A binder for this site on the HicB family antitoxin of a Peptoniphilaceae type II toxin-antitoxin system faced two chemical demands. The site's strands and helices exposed nonpolar side chains suited to burial, while nearby aspartates and glutamates needed water or polar partners. The starting design was a helical minibinder of 69 residues.

Target sequence: MAISQDVKAYPIYLKKIDGFYAVWNDSIPIATQGKTLEEALYMAKDAIELMAYDAFCNGEKIIDPDENVETEDDYDFKNFVVCDLYRYVRLDNENKVKKNCTIPESLAKAAENRGINFSKVLTYALEKEMEMV

Starting binder sequence: MDFYEEILEKMREVVEELGDKLLKILGKILEKTVEKLKGRPSERIKKRLEQIVAAMFKIKDVLEKKKKQ

Co-folded model of the target and the binder:
Amino acid sequence: MAISQDVKAYPIYLKKIDGFYAVWNDSIPIATQGKTLEEALYMAKDAIELMAYDAFCNGEKIIDPDENVETEDDYDFKNFVVCDLYRYVRLDNENKVKKNCTIPESLAKAAENRGINFSKVLTYALEKEMEMV
Amino acid sequence: MDFYEEILEKMREVVEELGDKLLKILGKILEKTVEKLKGRPSERIKKRLEQIVAAMFKIKDVLEKKKKQ
């Protein structure tokens, strides 16, 4: 079993209120809620993954989890949620764009002769440059 | 910036009207979220922020009904 380096556990804080839960982390930041504990945890995971997507789109580093982060606000539970920080980026991979570029002619011919998929290689190189892999 | 200002205004309305500790916590964090995202929201983020505000109104309604009991 392999866990991606982009899968991290984030702390979150919950307060139970008569049949629902409020959940937050003010350092990321995120806030959300759910009618059940399961829903609240899922919504927190989703909110963190969406904030990671926003950071990615703006060329910013996704904030790392800090197990010791605390909140000054009153809460009932502290939990952790496992987040896939590039989930939304991968969902967007269905939308592709053309980018014009130039590369050395001999390199392009050699790559073509080897059956290299230019788009796939470029995508991976960009992901590496963005520190996604 | 009309979208972000509208979101913050609705949040302030909910928090000021009821004043519940929980709504203040959520409002504070929503404000920090909006400040971090200003000028750059995708449609996914805009929809998410609207859902959070809607959830705050639902929480307000629940708390108001509890006070009448």

Every structure and every effect on binding described here was predicted by computation, not measured. All swaps were in the binder, and each mutant was compared with the reference, the best design up to that point.

## Mutant 1: positions 40 and 55

R40->Y with A55->S gave a large predicted loss. In the binder's loop, R40 had formed salt bridges with target D54 and E60 and a hydrogen bond to N58, while A55 in helix 3 had rested against target Q33. The mutant could not be placed reliably. Losing the positive charge was a plausible cause, although neither swap was tested alone.

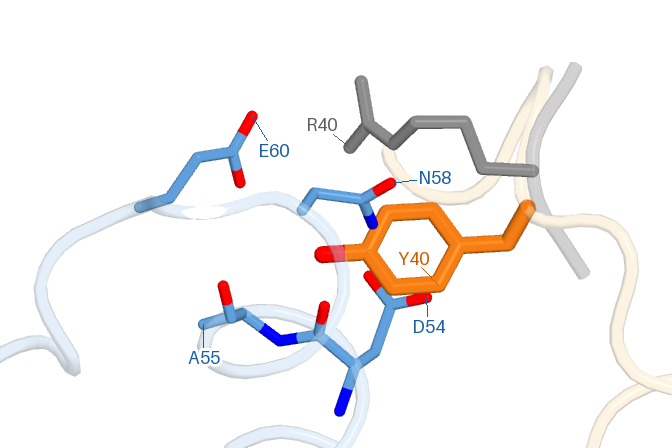
R40->Y overlaid on the earlier pose, with the old side chain gray, the new one orange and target D54, N58 and E60 blue. Only one of the repeated predictions is pictured each time, with dashes for its possible hydrogen bonds; only those that persist from model to model count as bonds in the text.

## Mutant 2: positions 26 and 32

L26->R and K32->Q, both in helix 2, came out far behind in the prediction. L26 had grazed target A31, and K32 had touched target P29 and hydrogen-bonded to the backbone of D26. No dependable pose emerged, perhaps because arginine brought a charge to a nonpolar patch.

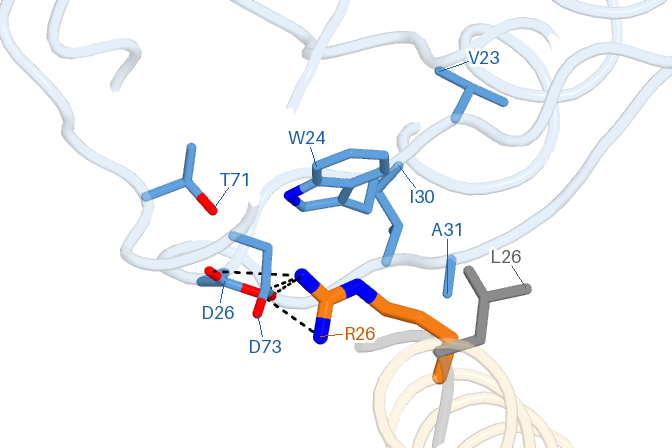
L26->R with target W24, D26, I30 and A31.

## Mutant 3: positions 51 and 66

Q51->Y with K66->R, both in helix 3, produced a large predicted gain. Q51 had made no lasting contact, whereas tyrosine lay against target M43, a good partner for an aromatic ring. Position 66 only brushed target D18 before and after, and binder R40 lost its hydrogen bond to target N58. The new packing offered an explanation, but the credit belonged to the pair, and both swaps entered the reference.

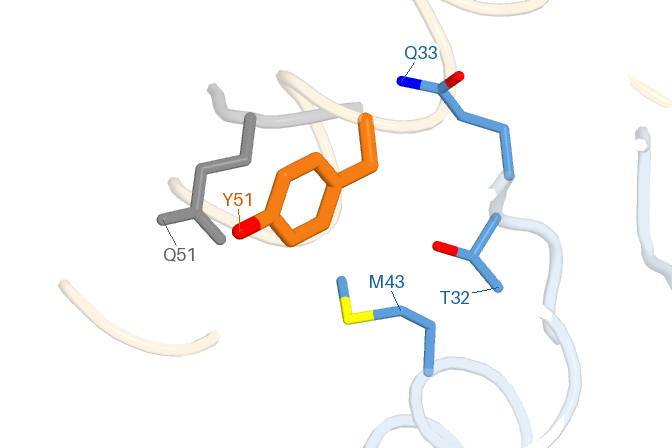
Q51->Y with target T32, Q33 and M43.

## Mutant 4: position 22

L22->H in helix 2 brought a large predicted loss. Leucine had leaned on target W24 while its backbone hydrogen-bonded to target D73. With histidine the binder had no convincing placement, suggesting that a polar ring was a poor substitute beside the tryptophan.

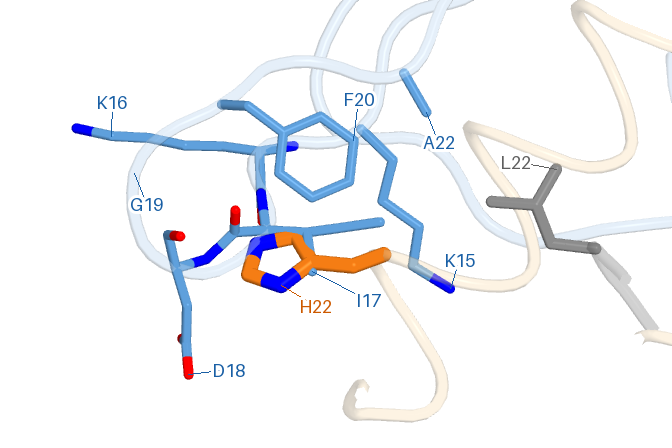
L22->H overlaid on the earlier pose, near target K15, I17, F20 and A22.

## Mutant 5: positions 29 and 33

The prediction put I29->L with T33->I far behind. In helix 2, I29 had fitted against target D26, P29, I30 and A31. Leucine kept D26 and A31 and reached target W24, leaving P29 and I30 to the previously unengaged binder position 33. The same patch was thus still covered, and the contacts did not readily explain the loss.

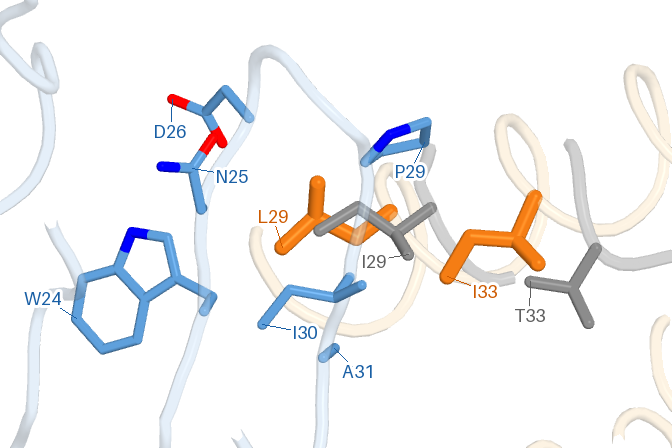
I29->L and T33->I with target W24, D26, P29, I30 and A31.

## Mutant 6: positions 28 and 29

K28->R with I29->L also gave a large predicted loss. K28 in helix 2 had lacked a stable partner, while I29 had covered the target's stretch from P29 to A31. The modelled complex was too uncertain to show what either replacement did.

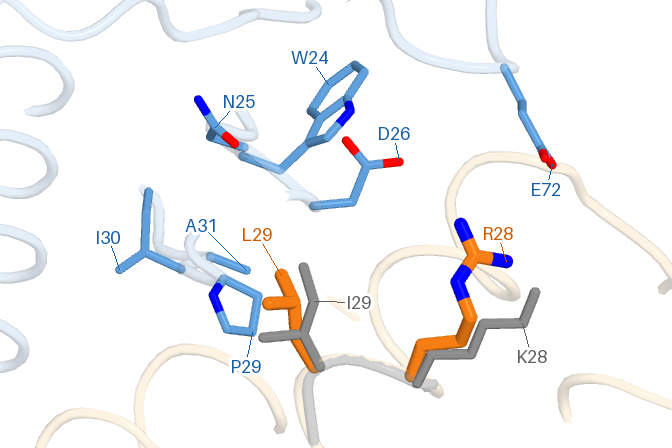
K28->R and I29->L overlaid on the earlier pose, near target D26, P29, A31 and E72.

## Mutant 7: position 26

L26->M came out behind in the prediction. Methionine settled against target W24 and A31, which leucine had only skimmed, but binder I59 lost target I17. The longer side chain may have gained local contact at the expense of the fit elsewhere.

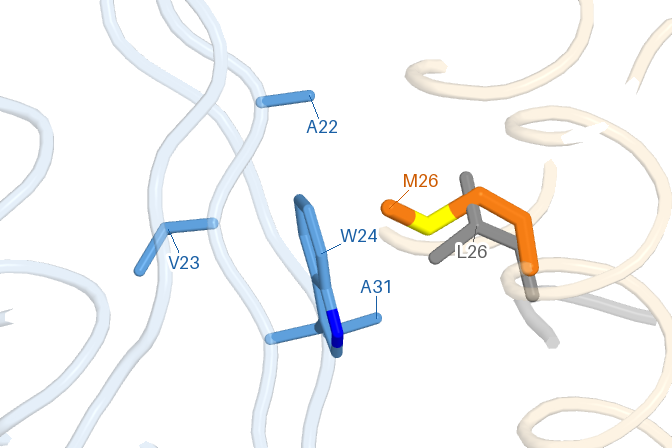
L26->M with target A22, W24 and A31.

## Mutant 8: positions 29 and 42

A large predicted loss followed I29->L with S42->T. The binder's loop residue S42 had held no persistent contact, and the mutant had no trustworthy pose. Suspicion fell on the recurring leucine, although it had not been separated from its companion swaps.

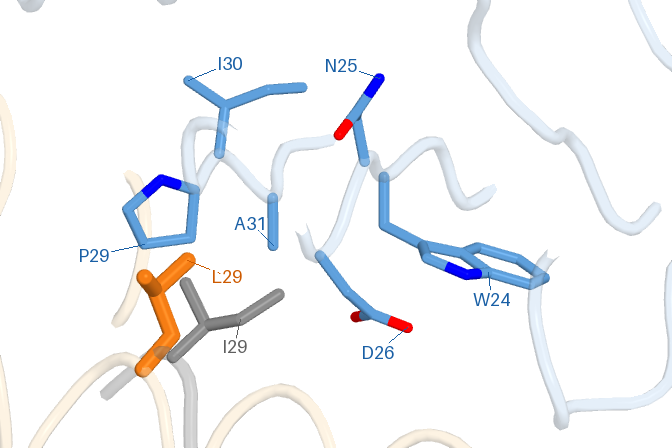
I29->L with target W24, D26, P29, I30 and A31.

## Mutant 9: positions 33 and 44

T33->I with R44->P gave a predicted loss. R44 in helix 3 had lain against target L50 and Y88 and formed a salt bridge with D92. Proline retained only L50, while I33 picked up target P29. Either swap could have been responsible.

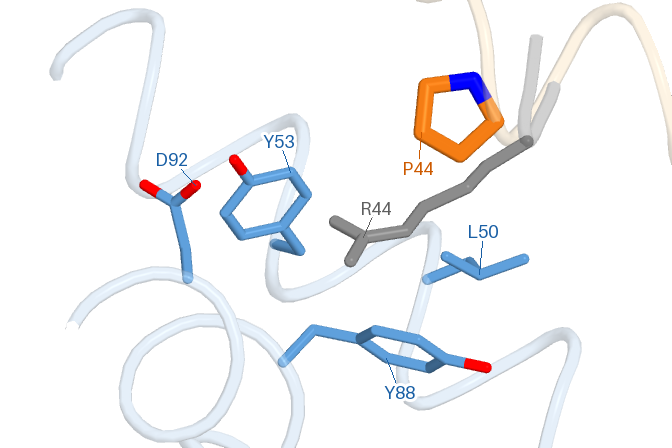
R44->P with target L50, Y53, Y88 and D92.

## Mutant 10: position 28

Alone, K28->R fell far behind in the prediction. Unlike lysine, arginine formed salt bridges with target D26 and D73. However, binder K21, K58 and V62 lost target D73, F20 and D18, respectively, as other contacts appeared along helix 2. The new ion pairs may have drawn the binder into a poorer overall fit.

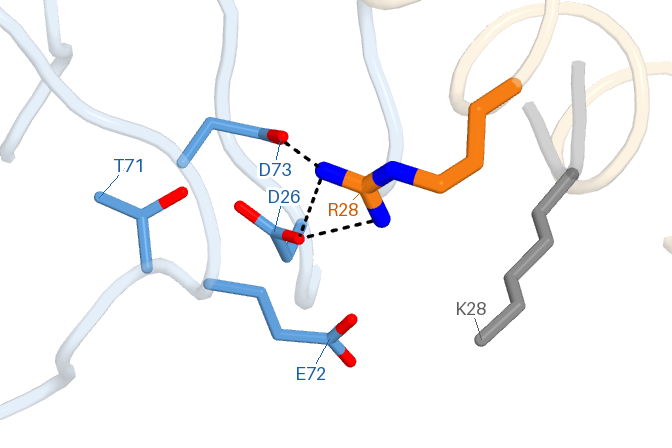
K28->R with target D26, E72 and D73.

## Mutant 11: positions 28 and 35

Combining K28->R with E35->K led to a large predicted loss. Arginine paired with target D26, E72 and D73, while position 35 in helix 2 remained unengaged. The binder shifted, its L22 leaving target W24 and its I29 leaving target P29, again suggesting that salt bridges had displaced useful packing.

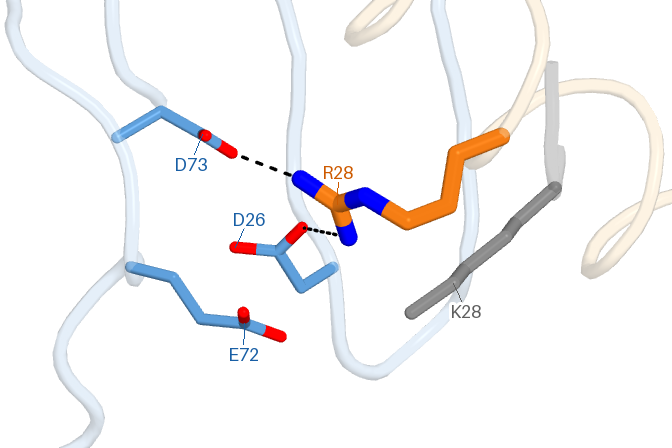
K28->R beside target D26, E72 and D73.

## Mutant 12: positions 21 and 59

K21->A with I59->N finished far behind in the prediction. In helix 2, alanine gave up the lysine's contact with target D73, and in helix 3, asparagine met target F20 instead of I17. The pose moved, separating binder I52 from target A31. Both swaps removed nonpolar surface that may have helped seat the helices.

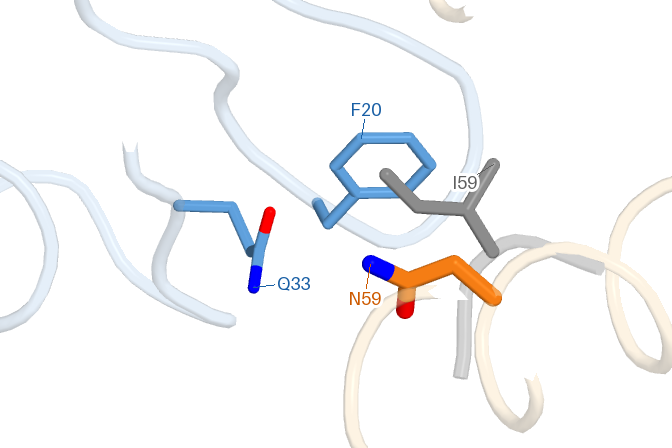
I59->N near target F20 and Q33, with the old binder overlaid on the new pose.

## Mutant 13: position 66

R66->Q caused a large predicted loss. Both side chains made only glancing contact with target D18, so local packing explained little. Removing a positive charge near that aspartate may have mattered, as may rearrangements elsewhere, including the loss of binder I52's contact with target A31.

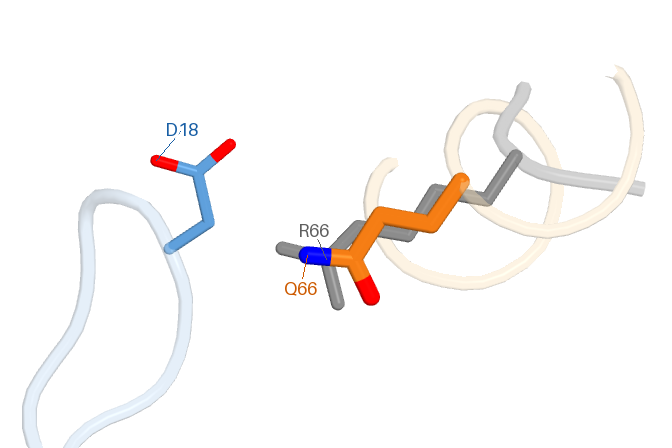
R66->Q near target D18, with the old binder overlaid on the new pose.

## Mutant 14: position 44

R44->E came out far behind in the prediction. Arginine had paired with target D92, which glutamate would be expected to repel, although no reliable pose was available to support that reading.

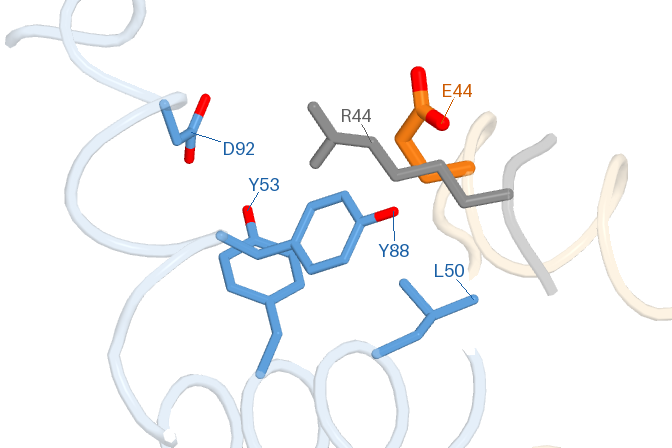
R44->E with target L50, Y53, Y88 and D92.

## Mutant 15: position 44

By itself, R44->P yielded a predicted gain and joined the reference. Proline gave up target Y88 and D92 but nestled against L50, Y53 and D54, so the old salt bridge was dispensable. Binder S42 gained a hydrogen bond to target D54, and binder K28 a salt bridge with target E72. Proline often suits the start of a helix and may have steadied this junction. The comparison also implicated T33->I in the predicted loss of mutant 9.

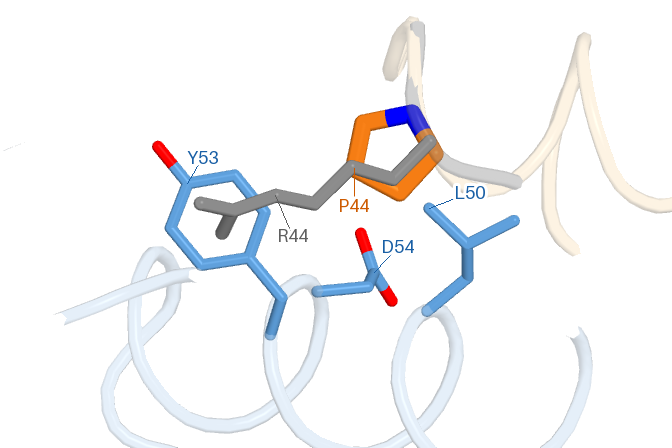
R44->P near target L50, Y53 and D54, with the old binder overlaid on the new pose.

## Mutant 16: position 29

I29->L alone produced a large predicted loss. Isoleucine's fit against target D26, P29, I30 and A31 gave way to an uncertain pose. Since the two residues are isomers, the position of the branch appeared to matter, consistent with every earlier mutant carrying this swap.

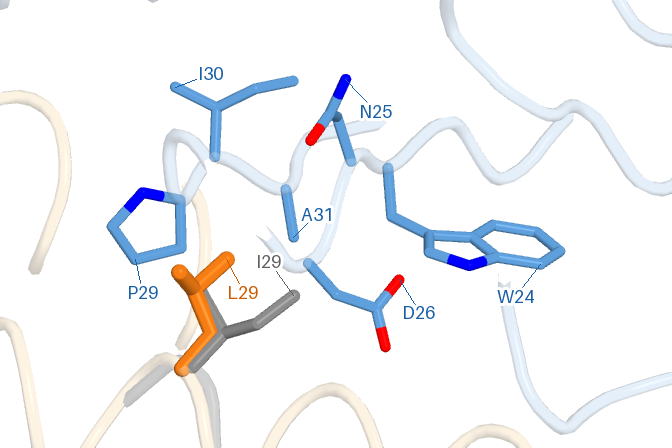
I29->L overlaid on the earlier pose, near target D26, P29, I30 and A31.

## Mutant 17: position 26

On the updated reference, L26->M landed far behind in the prediction. Methionine traded target W24 and A31 for A22, and the links from binder L22 to target D73 and from binder K28 to target E72 disappeared. As in mutant 7, the longer chain seemed to disturb contacts beyond its own.

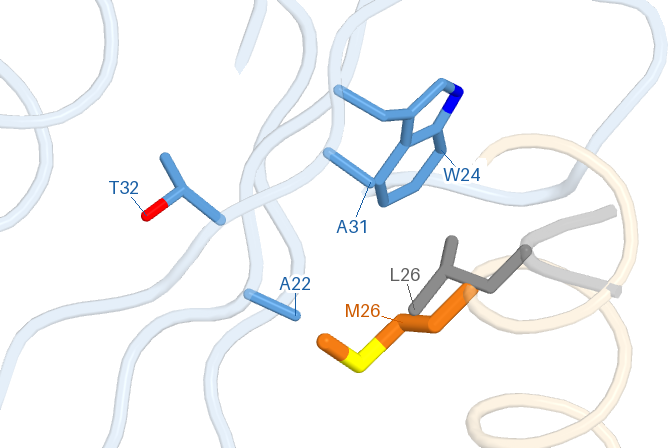
L26->M with target A22, W24, A31 and T32.

## Mutant 18: position 51

Y51->F resulted in a predicted loss. In this reference, tyrosine had touched target T32, M43, A47 and L50 and hydrogen-bonded to D46. Phenylalanine kept only M43, suggesting that the hydroxyl both supplied a polar bond and positioned the ring.

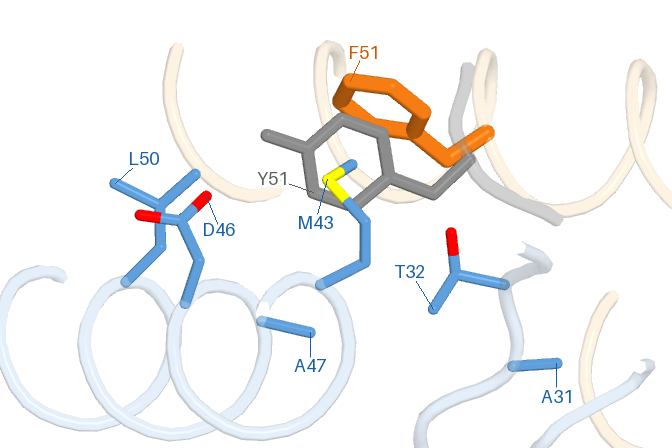
Y51->F with target T32, M43, D46, A47 and L50.

## The resulting design

The best design was mutant 15, which carried R44->P, Q51->Y and K66->R and came out far ahead of the start in the prediction, with a confidently modelled interface.

Final binder sequence: MDFYEEILEKMREVVEELGDKLLKILGKILEKTVEKLKGRPSEPIKKRLEYIVAAMFKIKDVLEKRKKQ

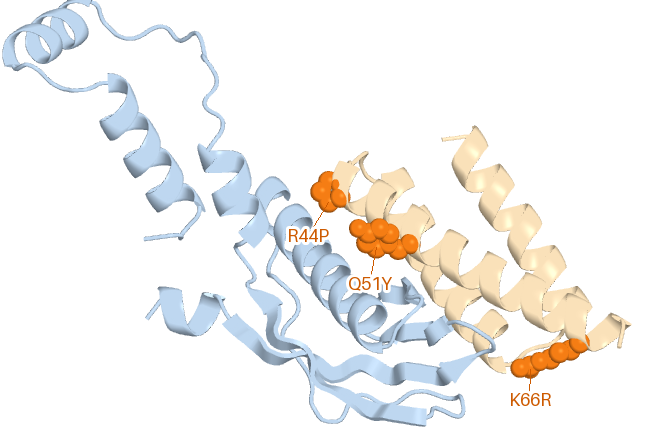
The final complex, with the target pale blue, the binder pale orange and the side chains changed from the start as orange spheres.

The predictions favored a closely fitted nonpolar core. On binder helix 2, this meant leucines at 22 and 26 against target W24, and isoleucine at 29 over target P29 to A31. On helix 3, it meant proline at 44 against target L50 and Y53, and tyrosine at 51, with its ring on target M43 and its hydroxyl toward D46. In the final model, binder I52 also formed a backbone hydrogen bond with target A31, and binder I59 covered target I17 and F20.

Around that core, the favored design placed positive side chains beside target acids: binder K28 at E72, R66 at D18, and R40 at D54 and E60, although R40, like I59, was never changed alone. The predictions disfavored histidine at 22, methionine at 26, leucine at 29, glutamate at 44, glutamine at 66 and removal of the hydroxyl at 51. They also disfavored arginine at 28, whose extra salt bridges came with lost packing elsewhere.